Client: What surface of the target does the binder cover?

Consultant: The target is an excisionase from Xanthomonadaceae, possibly just one domain of it. The binder, a nanobody, covers a helical face with several alanines and an arginine, along with nearby loops and a strand bearing a glutamate. The structures and outcomes are all computed, with each effect drawn from comparing predicted interfaces and none measured.

Client: Here is the target: MDTYGHRDFRPFIPECAKVGIGRSKAYELAKAGLLETVNIGTRRFVYLDSLYTLPARLAAASTEVAA

This is the starting nanobody, our working design: QVQLVESGGGSVQAGGSLRLSCAASGNTIVIYVMGWFRQAPGKEREGVAALRLPSGTTYYADSVKGRFTVSLDNAKNTVYLQMNSLKPEDTALYYCAASYLVLGNSADRPERYNYWGQGTQVTVSA

Predicted starting complex, target first:
Amino acid sequence: MDTYGHRDFRPFIPECAKVGIGRSKAYELAKAGLLETVNIGTRRFVYLDSLYTLPARLAAASTEVAA
Amino acid sequence: QVQLVESGGGSVQAGGSLRLSCAASGNTIVIYVMGWFRQAPGKEREGVAALRLPSGTTYYADSVKGRFTVSLDNAKNTVYLQMNSLKPEDTALYYCAASYLVLGNSADRPERYNYWGQGTQVTVSA
């Protein structure tokens, strides 16, 4: 495996669980445009570069919408 | 916070070329999409081109397809817009914008972008 033109992806829910994101929250984040996923057949995967930048992007999203 | 600074605007004759640059600085880890918008006098701001940084996936408005190319310098968080075969109707103030969202098929929607540059003028004379 190398990173030339390649993006690592893993099964959506199990990978989110490794960082403490439950199933319901994972789907919510994807719907909100904060996680990038891809379907391969009936299985959903998350791009790791999306998951790894999520803490910073979520913090930015919270700041932008704060009343 | 993220800052975007455009450069490369100017005046050219129809058929000419220009290359715009947009340098991002600050908390750039949050940037997922960078895009170019333009606004001519009396018209609404419209999406021109965009690039999703992790994948390199691009979007182009129909009016610029084949003439404009958006690209990324990975090392510098800088996005370029190469504009070839310019026409007088391309005259506008060009804005760089960035989003922390994936955007999908909404990369042409200015309300989906969180950070904006000051704009750089492009003028194309007949």
């Amino acid at each position: 495996m190398d990173t030339y033109g390649h993006r690592d992806f893993r099964p959506f829910i199990p990978e989110c669980a490794k960082v403490g994101i439950g199933r319901s929250k994972a789907y919510e984040l994807a719907k909100a445009g904060l996680l990038e996923t891809v379907n391969i057949g009936t299985r959903r995967f998350v791009y790791l570069d999306s998951l790894y930048t999520l803490p910073a992007r979520l913090a930015a999203a919270s700041t932008e919408v704060a009343a | 916070q993220v800052q975007l600074v455009e450069s490369g605007g100017g005046s050219v004759q129809a058929g000419g070329s220009l290359r715009l640059s947009c340098a991002a600085s600050g908390n750039t880890i949050v940037i997922y999409v960078m895009g170019w918008f333009r606004q001519a006098p009396g018209k609404e701001r419209e999406g021109v081109a965009a690039l999703r940084l992790p994948s390199g996936t691009t979007y182009y408005a129909d009016s610029v397809k084949g003439r404009f190319t958006v690209s990324l310098d990975n090392a510098k968080n800088t996005v370029y817009l190469q504009m070839n075969s310019l026409k007088p109707e391309d005259t506008a103030l060009y804005y760089c914008a960035a989003s922390y969202l994936v955007l999908g098929n909404s990369a042409d929607r200015p309300e989906r972008y969180n950070y904006w540059g000051q704009g750089t003028q492009v003028t194309v004379s007949a």

Numbering runs sequentially along each chain, without an antibody scheme. What happens with the nanobody changes Ser55Ala, Tyr100Lys and Val102Phe?

Consultant: This mutant is expected to be a much weaker binder, and it has no reliable pose. In the working design, Ser55 in CDR2 touches target Arg7. In CDR3, Tyr100 lies against target Arg57, Ala60, Ala61 and Glu64, while Val102 rests on target Gly33 and Glu36. Lysine may be a poor substitute for that broad ring.

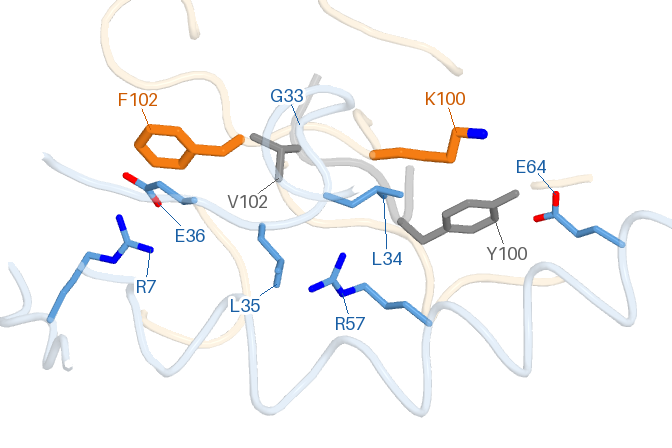
Val102Phe and Tyr100Lys near target Gly33, Glu36, Arg57 and Glu64, with old side chains gray, new ones orange and target residues blue. These views use one predicted model apiece and draw its polar contacts as dashes; some don't hold up in repeat predictions, and the text doesn't count them.

Client: What about Ser55Val, Tyr100Trp and Tyr115Lys?

Consultant: A far weaker binder is expected. Tyr115 in CDR3 only grazed target Ala60 and Glu64. Tryptophan keeps position 100 aromatic but may be too bulky, though no dependable pose emerges to check that.

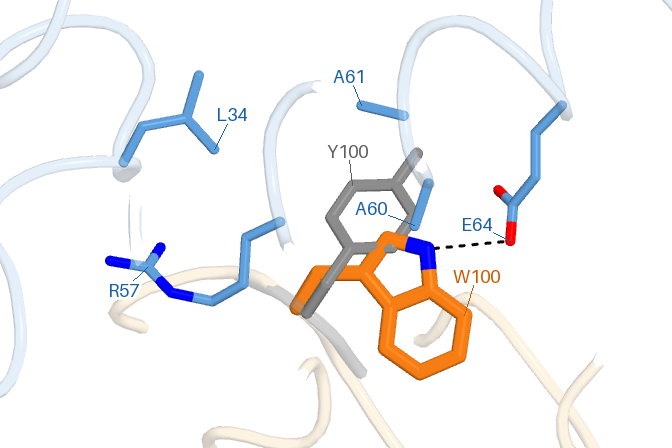
Tyr100Trp beside target Arg57, Ala60, Ala61 and Glu64.

Client: And Arg52Lys, Tyr100Asp and Val102Ile?

Consultant: Predicted binding is much weaker, with the placement uncertain. Arg52 in CDR2 formed a salt bridge with target Glu36, and lysine keeps the charge with less reach. Aspartate at 100 would put a negative charge near the target's alanines and Glu64, plausibly a poor match.

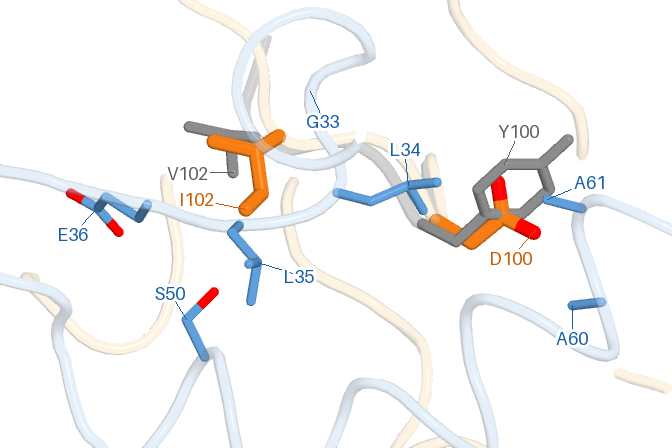
Tyr100Asp and Val102Ile, overlaid on the working design's pose, near target Gly33, Glu36, Ala60 and Ala61.

Client: How do Ile29Leu, Pro54Gly and Val102Ser fare?

Consultant: They are expected to make a much weaker binder, with no settled pose. Ile29 in CDR1 only brushed target Thr53 and Ala56, as Pro54 in CDR2 did target Arg7 and Asp49. Glycine may loosen CDR2, and serine offers less packing surface than valine.

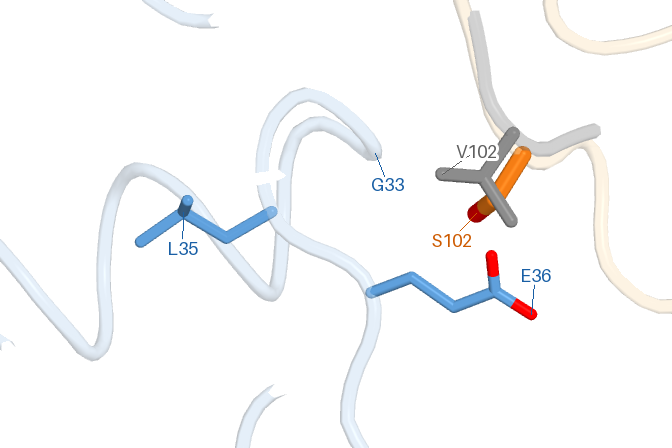
Val102Ser beside target Gly33, Leu35 and Glu36.

Client: Suppose we take Pro54Glu, Tyr100Ala and Tyr115Leu.

Consultant: Expect a far weaker binder that cannot be placed with confidence. Alanine removes the ring covering the target helix, and glutamate at 54 could be repelled by target Asp49.

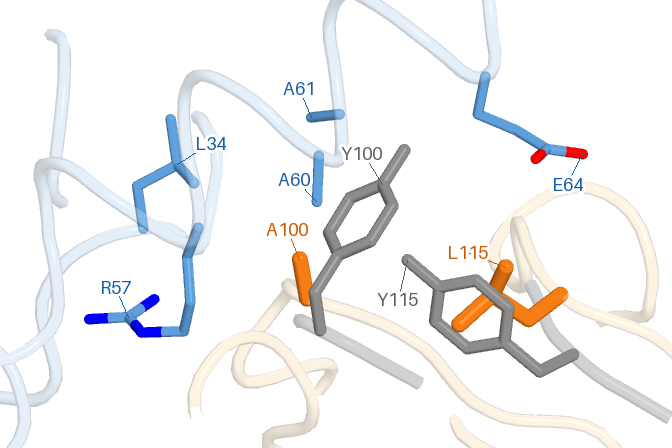
Tyr100Ala and Tyr115Leu near target Arg57, Ala60, Ala61 and Glu64.

Client: What comes of Met34Tyr, Pro54Gly and Val102Pro?

Consultant: The prediction is much weaker binding, without a trustworthy pose. Val102 made a backbone-to-backbone hydrogen bond with target Gly33, and proline lacks the amide hydrogen such pairing can require. Met34 in CDR1 had no consistent target contact, but tyrosine might disturb the nanobody's own packing.

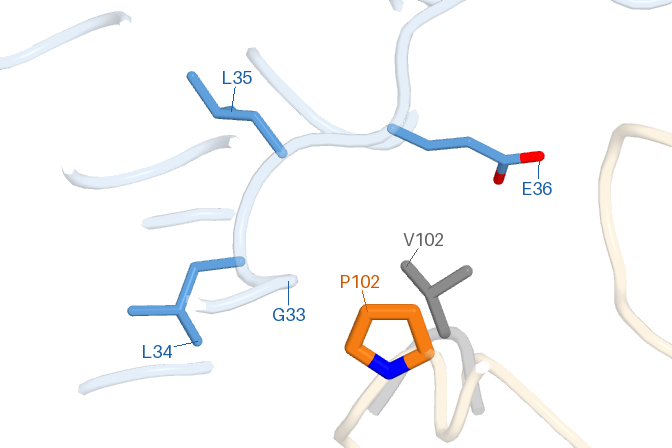
Val102Pro beside target Gly33, Leu34 and Glu36.

Client: How about Ile29Val, Tyr32His and Tyr100Leu?

Consultant: That should be a far weaker binder, its predicted position unclear. Tyr32 in CDR1 hydrogen-bonded to target Arg7 and Glu36 and lay against Glu36, Ser50 and Arg57. The shorter histidine may not span those partners, and leucine at 100 lacks a flat ring.

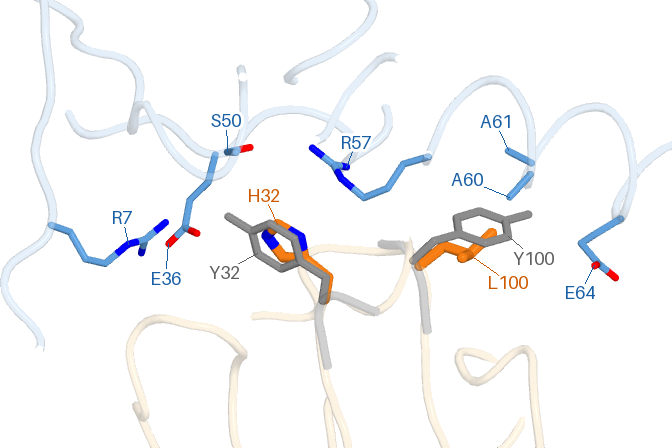
Tyr32His and Tyr100Leu near target Arg7, Glu36, Ser50 and Arg57.

Client: And Val30Thr, Arg52Tyr and Ser55Glu?

Consultant: A much weaker binder is expected, with no convincing pose. Val30 in CDR1 nestled against target Ala56, Arg57 and Ala60, a largely nonpolar spot that may disfavor threonine's hydroxyl. Tyrosine at 52 also gives up the salt bridge.

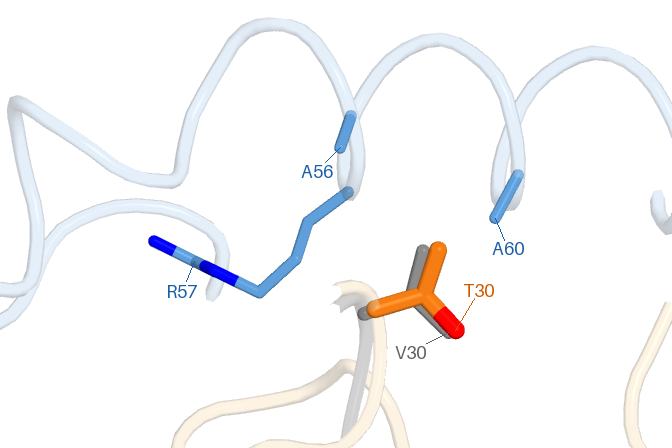
Val30Thr beside target Ala56, Arg57 and Ala60.

Client: What do Val30Thr, Arg52Ile and Tyr100Phe do?

Consultant: The mutant is expected to be a weaker binder. Thr30 keeps target Ala56 and Ala60 but loses Arg57, and Ile52 lets go of target Glu36, although Pro54 now leans on target Asp49. Phe100 preserves tyrosine's packing and its backbone hydrogen bond to target Arg57, so the other changes look the likelier causes.

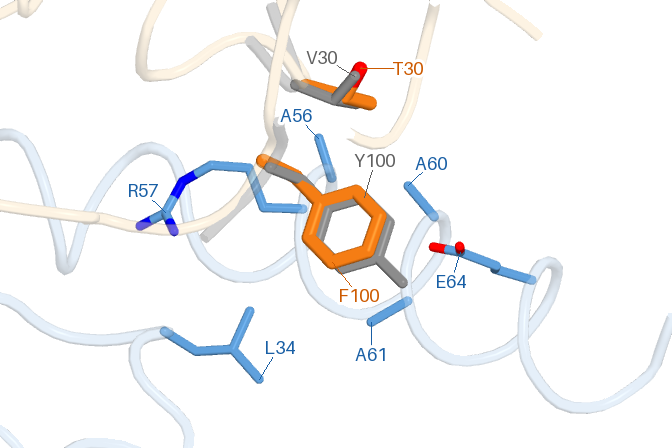
Tyr100Phe and Val30Thr against target Ala56, Arg57, Ala60, Ala61 and Glu64.

Client: What about Ile29Gln, Tyr32Trp and Pro54Lys?

Consultant: Together they give a far weaker predicted binder. Trp32 still hydrogen-bonds to target Glu36 and now touches Asp49, but loses the bond to Arg7. Lys54 sits against target Arg7, pairing like charges, and Gln29 merely skims target Thr53. Leu101 in CDR3 gains target Gly33, yet Arg52 and Ser55 lose their packing, suggesting a disturbed network around target Arg7 and Glu36.

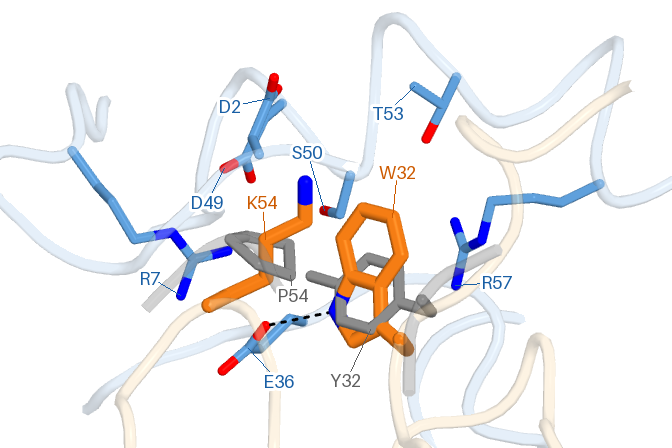
Tyr32Trp and Pro54Lys near target Arg7, Glu36, Asp49, Ser50 and Arg57.

Client: How do Tyr32Asp, Arg52Ser and Leu101Phe compare?

Consultant: Binding is expected to be much weaker, and the pose is unresolved. Both side chains that bonded to target Glu36 are gone, and aspartate could repel it. Leu101 rested on target Leu34, but phenylalanine's fit there cannot be judged.

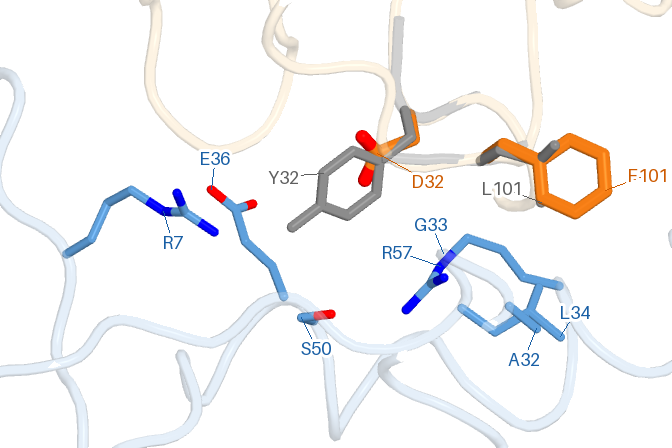
Tyr32Asp and Leu101Phe near target Arg7, Leu34, Glu36 and Arg57.

Client: And Tyr32Arg, Arg52Ile and Val102Phe?

Consultant: This is predicted to be a far weaker binder, lacking a reliable pose. Arginine at 32 might replace the lost salt bridge to target Glu36, but it would also sit near the positive charges of target Arg7 and Arg57.

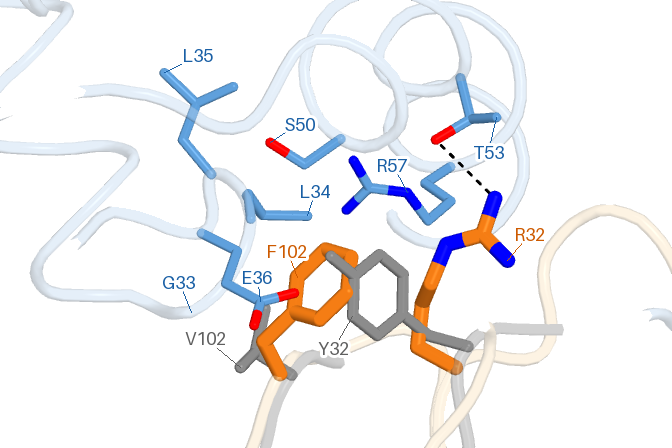
Tyr32Arg and Val102Phe near target Gly33, Glu36, Ser50 and Arg57.

Client: What happens with Arg52His, Ser55Gln and Val102Lys?

Consultant: A weaker binder is expected. His52 trades the salt bridge to target Glu36 for a hydrogen bond, Gln55 adds a hydrogen bond to target Arg7, and Lys102 keeps valine's contacts. These contacts do not clearly explain the decline.

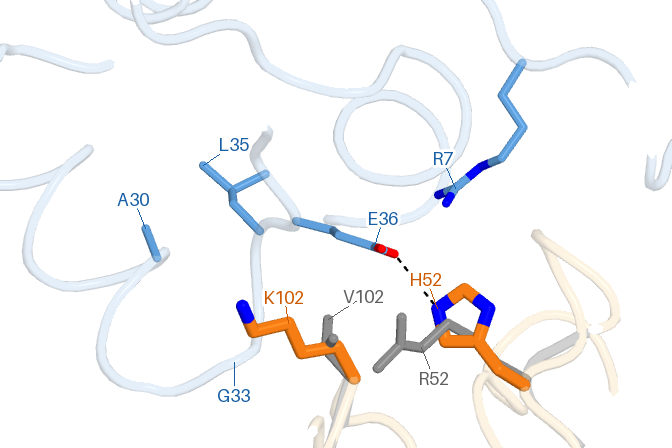
Val102Lys and Arg52His near target Arg7, Gly33 and Glu36.

Client: What of Val30Pro, Tyr32Asn and Ser55Ala?

Consultant: Expect a much weaker binder, with no firm placement. Proline may distort CDR1, and asparagine is probably too short to bridge target Arg7 and Glu36 as tyrosine did.

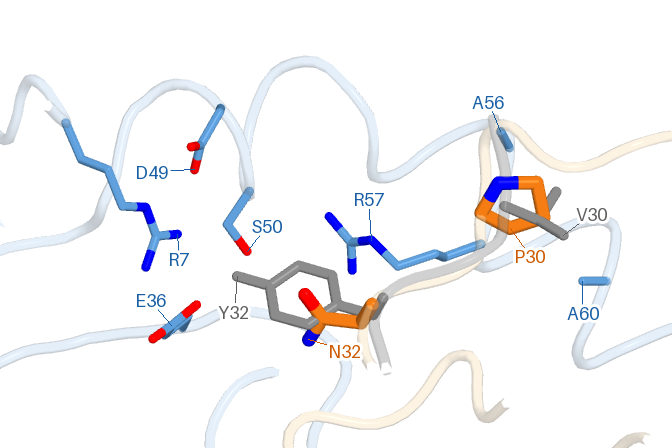
Tyr32Asn and Val30Pro near target Arg7, Glu36, Ala56, Arg57 and Ala60.

Client: How about Arg52His, Tyr100Phe and Leu101Arg?

Consultant: This mutant is expected to be a stronger binder, and it becomes the working design. Arg101 shifts from target Leu34 to Gly33 and hydrogen-bonds to the backbone of target Ala32. His52 bonds to target Glu36, Phe100 keeps tyrosine's contacts, and Pro54 takes over from Ser55 against target Arg7. His52 and Phe100 each appeared in a weaker predicted binder, so Arg101 is a plausible contributor, though it is never tested alone.

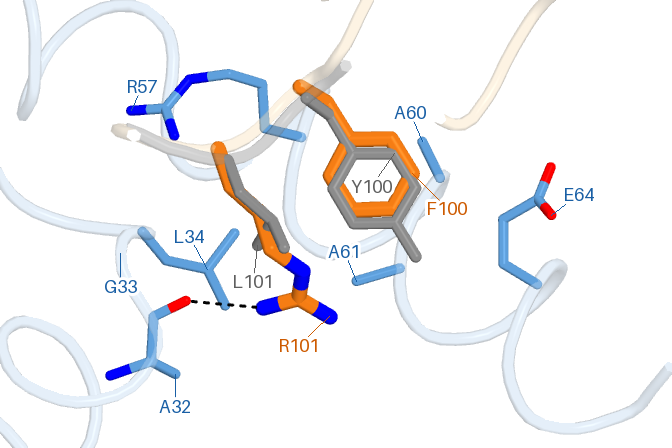
Tyr100Phe and Leu101Arg near target Ala32, Gly33, Leu34, Arg57 and Ala60.

Client: On that design, what do Leu53Ala, Val102His and Tyr115His do?

Consultant: They are expected to give a stronger binder and are carried forward. Leu53 in CDR2 hardly reached target Met1, whereas Ala53 packs against it and makes a backbone hydrogen bond to target Thr3. Binder Ile31 and Met34 also meet Met1, and Thr28 pairs with its backbone, so the smaller alanine may make room for the target's N-terminus. His102 keeps valine's contacts, His115 stays marginal, and Phe100 loses its packing on target Arg57.

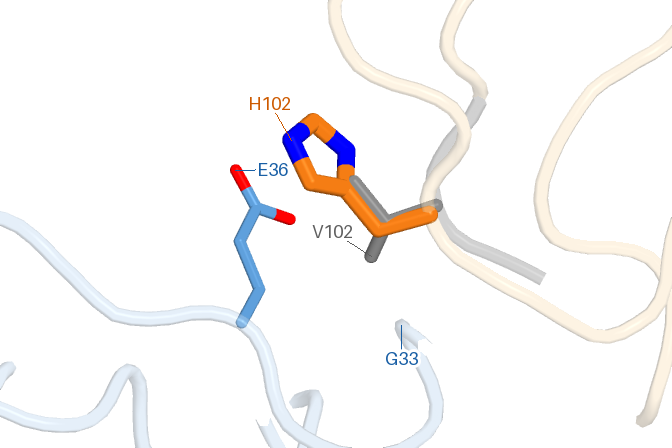
Val102His beside target Gly33 and Glu36.

Client: Which design is best overall?

Consultant: That last mutant, which has a confident predicted interface and is expected to bind more strongly than the start. It carries Arg52His, Leu53Ala, Tyr100Phe, Leu101Arg, Val102His and Tyr115His: QVQLVESGGGSVQAGGSLRLSCAASGNTIVIYVMGWFRQAPGKEREGVAALHAPSGTTYYADSVKGRFTVSLDNAKNTVYLQMNSLKPEDTALYYCAASFRHLGNSADRPERYNHWGQGTQVTVSA

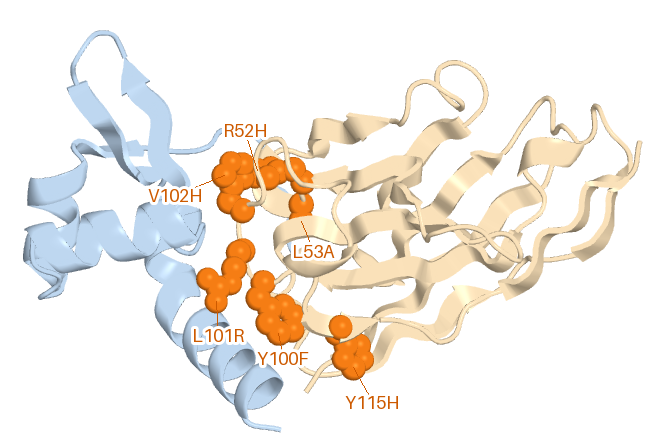
The whole final complex, with the target pale blue, the binder pale orange and side chains that differ from the start as orange spheres.

Client: So what does this target want from a binder?

Consultant: The predictions favor Tyr32 bridging target Arg7, Glu36 and Ser50, with a hydrogen-bond donor such as histidine at 52 also engaging Glu36. Against the target helix, they favor nonpolar Val30 and phenylalanine or tyrosine at 100. They also favor Arg101 reaching the backbone of target Ala32, and a residue at 102, such as histidine or valine, that keeps the backbone bond to target Gly33. A small residue at 53 appears to let target Met1 settle among binder Ile31, Met34 and framework Leu72 and Val79.

They argue against replacing Tyr32 or Val30, putting tryptophan or a nonaromatic residue at 100, losing the bond from 52, or placing proline at 102. Every change comes with others, so these single-position preferences remain inferences.